User: The target is a SnoaL-like domain-containing protein from Alphaproteobacteria.

Target sequence: MTPAKKISLHNRIPGLFKDAERRQDRKSNKYGDVPLMSNLQKLVTAYFKGVDDQDIDLILGTLDEDCVFAVETHGVRLGGHAEITGMFERLWADHISVLHDRFHFVDADNGRDIAVRFHVTNTLHDGSLVHKSNCNFFTVNNGKFDSVRVYMSGENTLRNDPDQTTSAG

Starting minibinder: SPEEKLRAIDENREKLSADQLAHVLHIFRRKLAKGGDPESREKLALAVTYLEEVIEEKIAEEERRRRRGGGRRR

Predicted complex (target, then binder):
């Protein structure tokens, strides 16, 4: 039978995985640690690091409690931490992993608005990859985002409410 | 669910790179470190062990290919 249904403890080999861990750690340093980034760019980077790491606490730490989250290309509207958390949990349940990179930032002169375009790689449960070219607009209030607006290519991966689609909720 | 992701990984491991698997391992290790009920922690610990094994196999394969392919291309 497959190793997954067995999931055996006999395969633990200390130390061998250090190379894989170092490779991931090296790539993770691109999040929020780049010198000369603006404060808005750092906050956006922390948000996306949270998404890629599936770290809801990091994400919510960047969002105002009443943050409006919209997927403008697909008519999704969410408000507040609870609804946004549910959306990210659905995103992570739908994929093996998601990765955001190739950020291009455009800071507004008002010091509150920032746009970013970027690439997305979604690894599906069948092992295939879906690539997207997306753009987000963020607005900061009191050091946290109170508005996130997403424009995504292709099919929507940021679903609103499972009750609307399947009555499963 | 960790079990669902492990099944997907096992069924599709030929398509997944060591970097992709290391990314998932990082995610699972982080969740395990956050704690949780004993059943959830046990499932995560088993998932981490499984991923470590698969990554080891991928790294060894990459090493074998690099030694042969890199030195013998003509």
């Amino acid at each position: 039978m497959t190793p997954a249904k067995k999931i055996s403890l006999h395969n633990r080999i200390p130390g061998l995985f250090k190379d894989a861990e170092r490779r991931q750690d090296r790539k993770s340093n691109k999040y929020g640690d780049v010198p000369l980034m603006s404060n808005l760019q750092k906050l956006v980077t922390a948000y996306f690091k949270g998404v890629d790491d599936q770290d809801i606490d990091l994400i919510l730490g960047t969002l105002d409690e009443d943050c409006v989250f919209a997927v403008e290309t697909h008519g999704v509207r969410l408000g507040g931490h609870a609804e946004i958390t549910g959306m990210f949990e659905r995103l992570w349940a739908d994929h093996i992993s998601v990765l955001h990179d190739r950020f291009h930032f455009v800071d507004a002169d008002n010091g509150r608005d920032i746009a970013v375009r970027f690439h997305v790689t979604n690894t599906l449960h069948d092992g295939s990859l879906v690539h997207k070219s997306n753009c987000n607009f963020f607005t900061v209030n009191n050091g946290k985002f109170d508005s996130v607006r997403v424009y995504m290519s292709g099919e929507n991966t940021l679903r609103n409410d499972p009750d609307q689609t399947t009555s499963a909720g | 669910s960790p079990e669902e992701k492990l099944r997907a990984i096992d069924e599709n491991r030929e398509k997944l790179s060591a970097d992709q698997l290391a990314h998932v391992l990082h995610i699972f290790r982080r969740k395990l470190a956050k704690g949780g009920d004993p059943e959830s922690r046990e499932k995560l610990a088993l998932a981490v062990t499984y991923l470590e094994e698969v990554i080891e196999e991928k790294i060894a394969e990459e090493e074998r290919r690099r030694r042969r392919g890199g030195g013998r291309r003509r």

Reply: All structures and binding outcomes here are computed predictions, and none is an experimental measurement.

User: What does E4->R/E52->I do? Neither binder glutamate has a steady target contact.

Reply: The variant is predicted to bind better and becomes the running best. The binder shifts, with R4 resting against target H125 and I52 against target L16 and F17. Either added contact could help, but their effects are not separated.

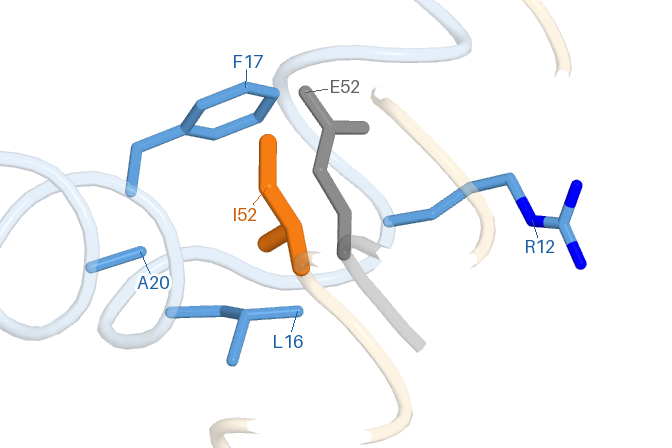
E52->I near target R12, L16, F17 and A20, with the old side chain gray, the new one orange and target residues blue. The close-ups each come from a single predicted structure, whose polar contacts are dashed; the text follows the consensus of the predictions, so the two can differ.

User: What about K15->F/H26->V/R30->K/E62->K? K15 hydrogen-bonds to the backbone of target D126 and lies against G127, and H26 hydrogen-bonds to target D53. R30 and E62 form salt bridges with target D55 and R23, respectively.

Reply: It is predicted to bind much worse. In a shifted pose, F15 only grazes the target, while V26 and K62 lose contact. K30 pairs with target D53 but sits near the like charge of K49. The lost hydrogen bonds may contribute, since neither phenylalanine nor valine has a side chain that can replace them.

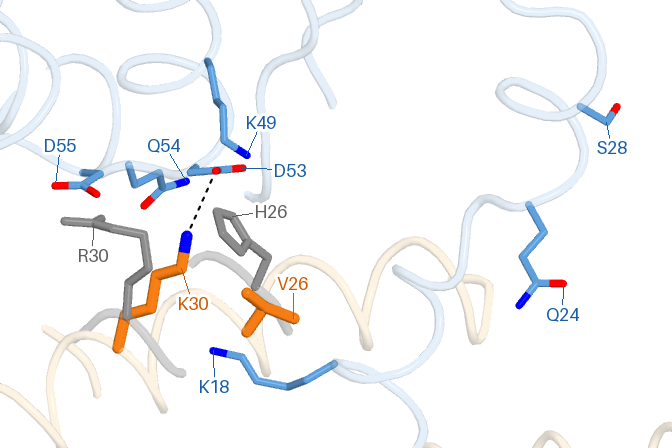
R30->K and H26->V near target Q24, K49, D53 and D55.

User: And A8->R/H26->R/R30->E/I52->E? A8 sits against target I96 and H125, H26 touches target Q24 and D53, R30 pairs with target D55, and I52 meets target L16 and F17.

Reply: This variant is predicted to bind far more weakly. The binder moves, and R8 reaches the backbone of target A93 but leaves I96. R26 hardly meets the target, E52 loses contact, and E30 lies near target D53. Charge repulsion at 30 and bulk at 8 are plausible causes.

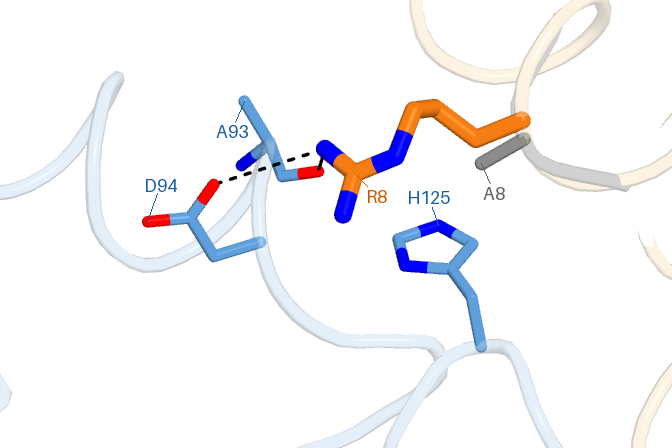
A8->R near target A93, D94 and H125, with the old binder overlaid on the new pose.

User: How does E53->M/I59->E fare? In binder helix 3, E53 brushes target L16, and I59 leans on target D19 and R23.

Reply: It is predicted to bind worse. The pose changes, leaving M53 without a steady contact and E59 in a salt bridge with target R12. That pairing apparently does not make up for the lost packing.

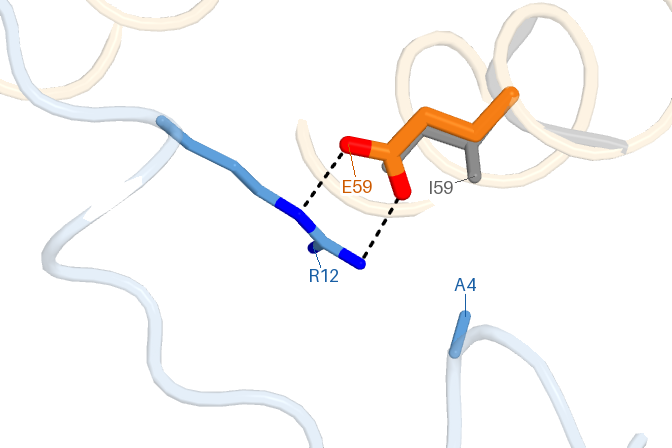
I59->E near target A4 and R12, with the old binder overlaid on the new pose.

User: What happens with H26->E/I52->E? H26, in binder helix 2, touches target Q24 and hydrogen-bonds to D53, while I52 contacts target L16 and F17.

Reply: The pair is predicted to bind more weakly. The binder shifts, and neither glutamate holds a contact. A carboxylate at 26 probably suits target D53 poorly, being negative itself and unable to donate a hydrogen bond, though neither mutation is isolated here.

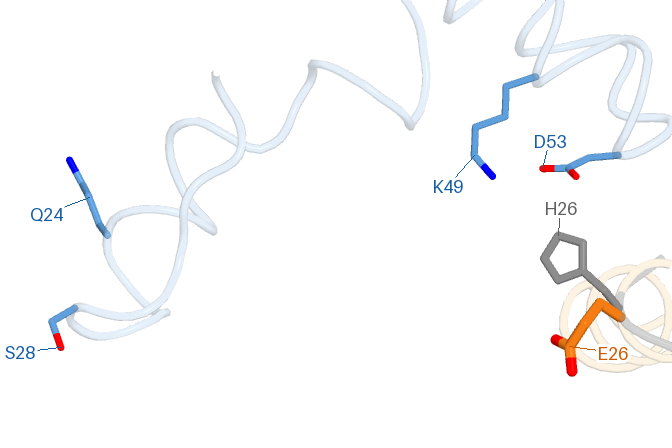
H26->E near target Q24, S28, K49 and D53.

User: What of K5->E/K15->W/E53->K/E62->L? K5 hydrogen-bonds to the backbone of target W92, H95 and I96, and K15 to that of target D126. E53 skims target L16, and E62 pairs with target R23.

Reply: These mutations give a variant predicted to bind much worse. In the altered pose, E5 touches target I96 and hydrogen-bonds to H125, W15 just reaches target L129, and K53 and L62 have no steady partner. Both lysines' bonds to backbone oxygens are gone, which may unseat helix 1.

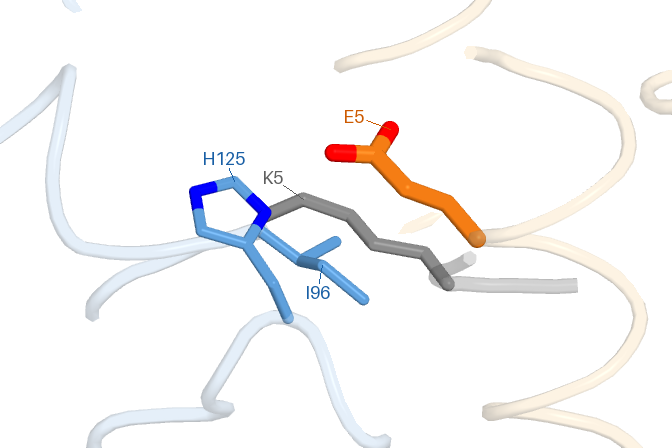
K5->E near target I96 and H125, with the old binder overlaid on the new pose.

User: And I27->K/T49->I/I52->M/I55->S? I27 lies against target D53 and Q54, T49 against target L9, and I52 against target L16 and F17. I55 has no steady contact.

Reply: This one is predicted to bind far worse. It has no reliable placement on the target, so its contacts cannot be read. Losing the compact, nonpolar I27 may matter, as may weakening helix 3 with serine.

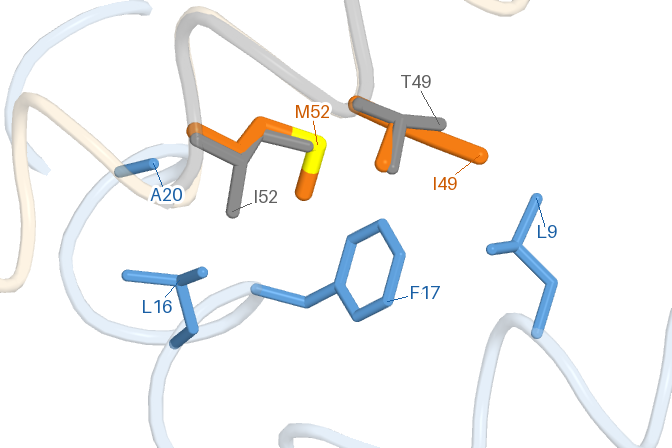
T49->I and I52->M near target L9, L16, F17 and A20, with the variant overlaid on the earlier pose.

User: What does I9->L do alone? I9, in binder helix 1, rests on target I96.

Reply: The leucine variant is predicted to bind more weakly. L9 still meets target I96, so the contacts do not explain the drop. Isoleucine branches closer to the backbone, and that shape may fit better.

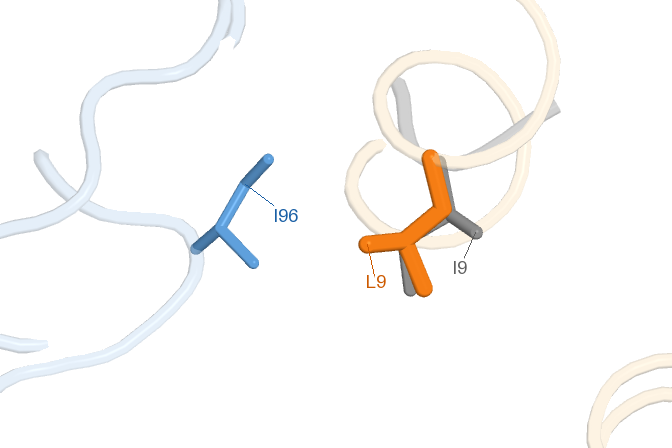
I9->L beside target I96.

User: How about R4->S/N12->R/E56->Y/I59->W? R4 touches target H125, and N12 hydrogen-bonds to that residue's backbone while lying along D126 and G127. E56 meets target L16 near D19, and I59 contacts target D19 and R23.

Reply: It is predicted to bind much more weakly, and no dependable pose emerges. Arginine may be too long to copy asparagine's close fit against the target loop, but the other mutations could also be responsible.

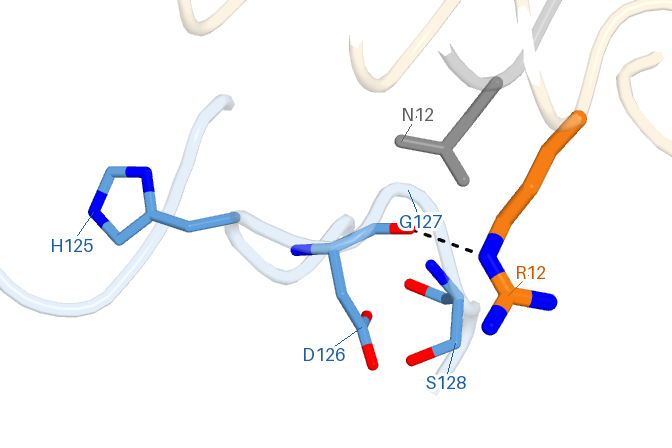
N12->R near target H125, D126, G127 and S128.

User: What about A8->S? A8, in binder helix 1, nestles against target I96 and H125.

Reply: The variant is predicted to bind more tightly and is the new running best. S8 keeps both contacts and adds a hydrogen bond to target H125, while binder K5 gains one to target Q54. Serine likely works because it supplies a hydroxyl with little extra bulk.

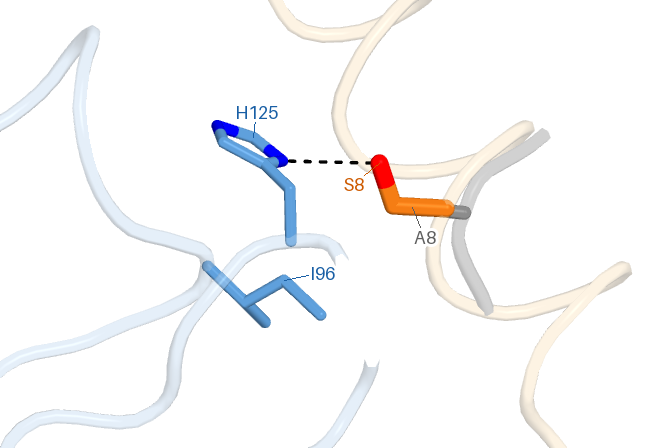
A8->S beside target I96 and H125.

User: And A18->G/R29->Y, in binder helix 2? A18 grazes target R23, and R29 forms a salt bridge with target E21.

Reply: Together they make a variant predicted to bind far worse. The pose shifts, G18 has no steady contact, and Y29 lies on target F17 and hydrogen-bonds to its backbone. The lost salt bridge could be the cost, or glycine could loosen the helix.

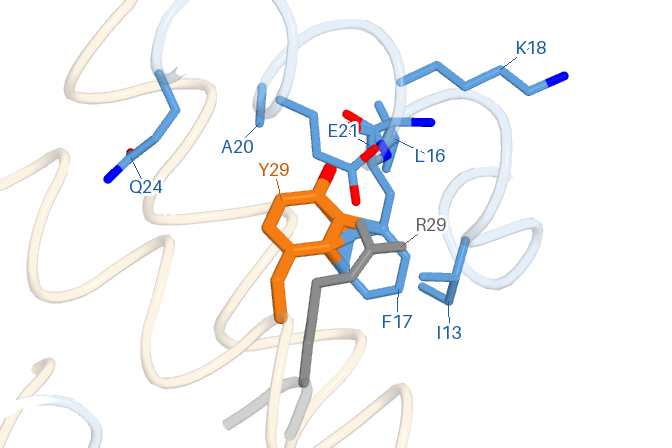
R29->Y near target L16, F17, E21 and Q24.

User: What does K15->Y do? K15 hydrogen-bonds to the backbone of target D126 and touches G127.

Reply: With only this mutation, the design is predicted to bind much worse. Y15 holds no contact, binder I9 loses target I96, and binder N12 loses target G127. Lysine's flexible chain and terminal amine seem to secure this loop in a way that rings cannot, consistent with the phenylalanine and tryptophan variants.

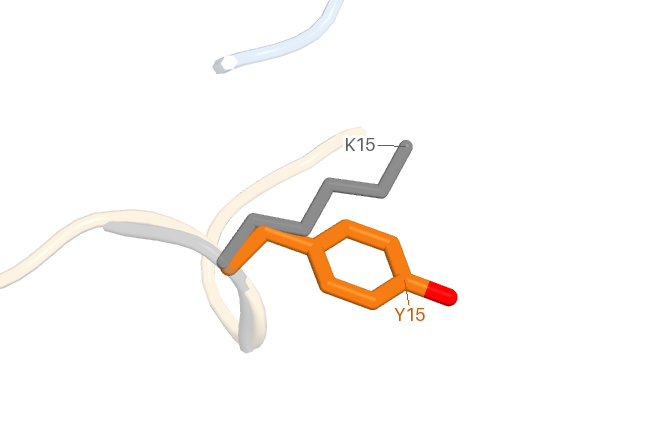
K15->Y with the old binder overlaid on the new pose and no target residue close enough to draw.

User: What happens with K5->I/N12->H/A18->Q/E53->F? K5 hydrogen-bonds to target Q54 and the backbone of W92 and H95, and N12 to the backbone of target H125. A18 brushes target R23, and E53 now pairs with target R12.

Reply: The combination is predicted to bind worse. The binder moves, I5 settles on target I96, and H12 bonds to the backbone of target D126 instead. Q18 and F53 keep no contact. Isoleucine cannot replace the hydrogen bonds of K5, which is one likely cost.

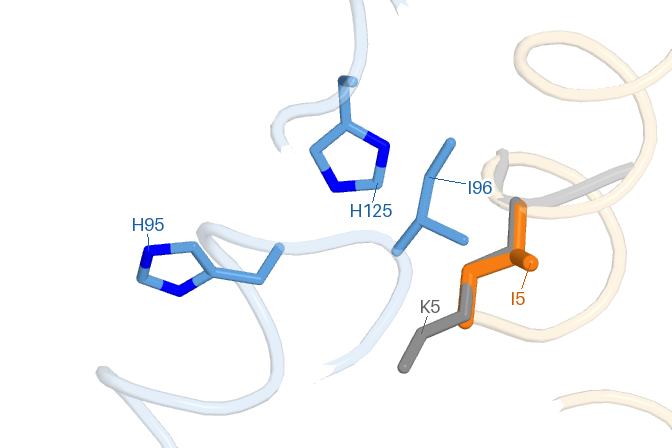
K5->I near target H95, I96 and H125, with the old binder overlaid on the new pose.

User: And I55->V? I55, in binder helix 3, currently touches target A20.

Reply: It is predicted to bind about as well, so the running best stays. V55 only skims target L9, and binder R4 loses a hydrogen bond to the backbone of target A93. Neither that bond nor the A20 contact seems to matter much.

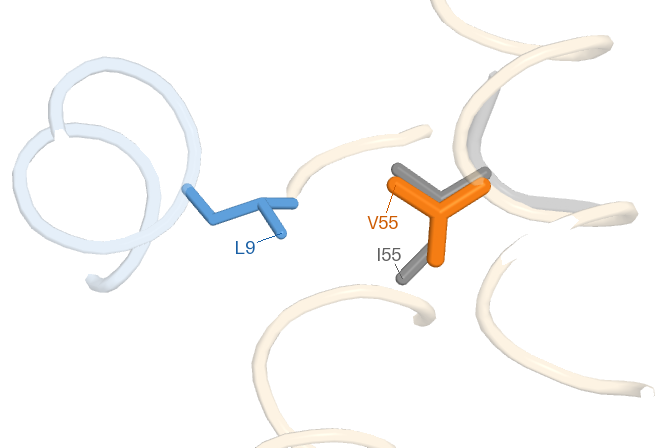
I55->V near target L9, with the old binder overlaid on the new pose.

User: What about I52->E by itself? I52 now sits against target L9 and F17.

Reply: Predicted binding is essentially unchanged, and the running best keeps I52. E52 has no steady contact, and binder R4 again loses its bond to target A93. The packing at 52 looks dispensable here. That points toward E4->R for the first variant's gain and H26->E for the H26->E/I52->E loss, though both came before S8.

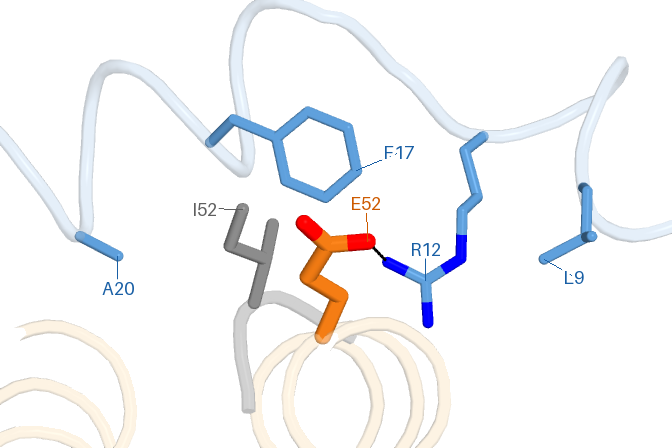
I52->E near target L9, R12, F17 and A20.

User: How does R30->V/V54->L/I55->V/E56->R fare? R30 pairs with target D53 and D55 but lies near K49. V54 has no steady contact, and I55 touches target A20. E56 meets target L16 and hydrogen-bonds to the backbone of D19 and A20, close to the negative charge of D19.

Reply: This variant is predicted to bind better and takes over as the running best. V30 rests on target D53 and D55, while L54, V55 and R56 have no steady contact. Removing the like-charge pairs at 30 and 56 may outweigh the lost polar bonds, but no single mutation can be credited.

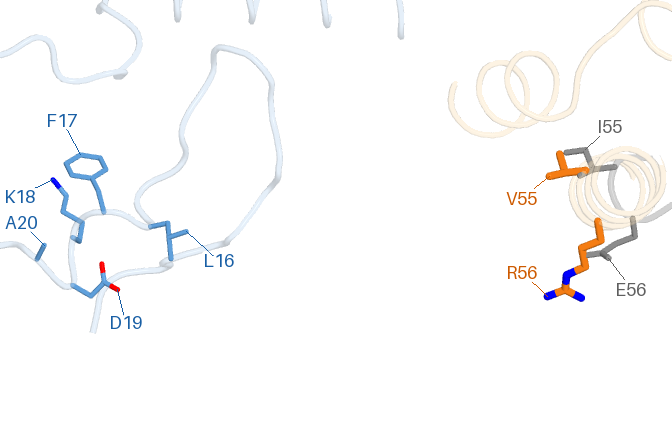
E56->R and I55->V near target L16, F17, D19 and A20.

User: And N12->P/K15->L/L16->R/I27->A? N12 and K15 hydrogen-bond to the backbone of target H125 and D126, respectively. Binder L16 grazes target T123 and G127, and I27 lies against target D53 and Q54.

Reply: It is predicted to bind far more weakly, with no trustworthy pose. Proline may disrupt helix 1, neither P12 nor L15 can donate the old hydrogen bonds, and alanine offers less packing surface. Their separate effects are unknown.

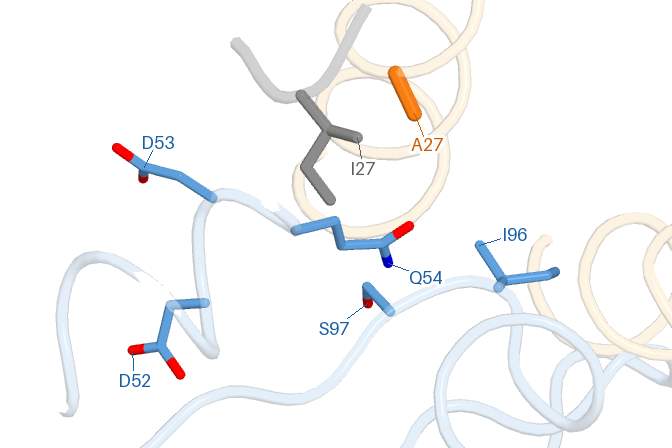
I27->A near target D52, D53, Q54, I96 and S97, with the variant overlaid on the earlier pose.

User: Which design is best overall?

Reply: The one carrying E4->R/A8->S/R30->V/E52->I/V54->L/I55->V/E56->R. It is predicted to bind much better than the starting design, with a confidently modelled interface.

Final sequence: SPERKLRSIDENREKLSADQLAHVLHIFRVKLAKGGDPESREKLALAVTYLIELVREKIAEEERRRRRGGGRRR

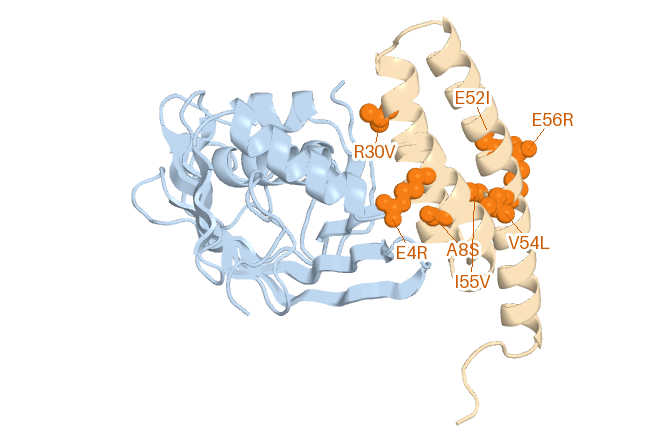
The final complex, with the target pale blue, the binder pale orange and side chains that differ from the start as orange spheres.

User: What does this target want from a binder?

Reply: The predictions favor an interface carried by helices 1 and 2. Helix 1 meets target I96 and the H125 to G127 loop, with R4 against H125, a small hydroxyl at 8 and isoleucine at 9. Hydrogen-bond donors K5, N12 and K15 reach the target's backbone, with the clearest evidence for K15.

On helix 2, Q20 bonds to target T123, while H23, H26, I27, V30 and K34 cover the acidic patch from target D52 to D57. Q20, H23 and K34 are never varied. Position 30 accepts valine, so it need not form a salt bridge, and helix 3 tolerates substitutions at 52 and 55.

The predictions disfavor aromatic rings at 15 and leucine at 9. Less certainly, since these mutations come in groups, they argue against bulk at 8, replacing K5, N12 or I27, and acidic side chains at 26 or 30 facing the target's aspartates.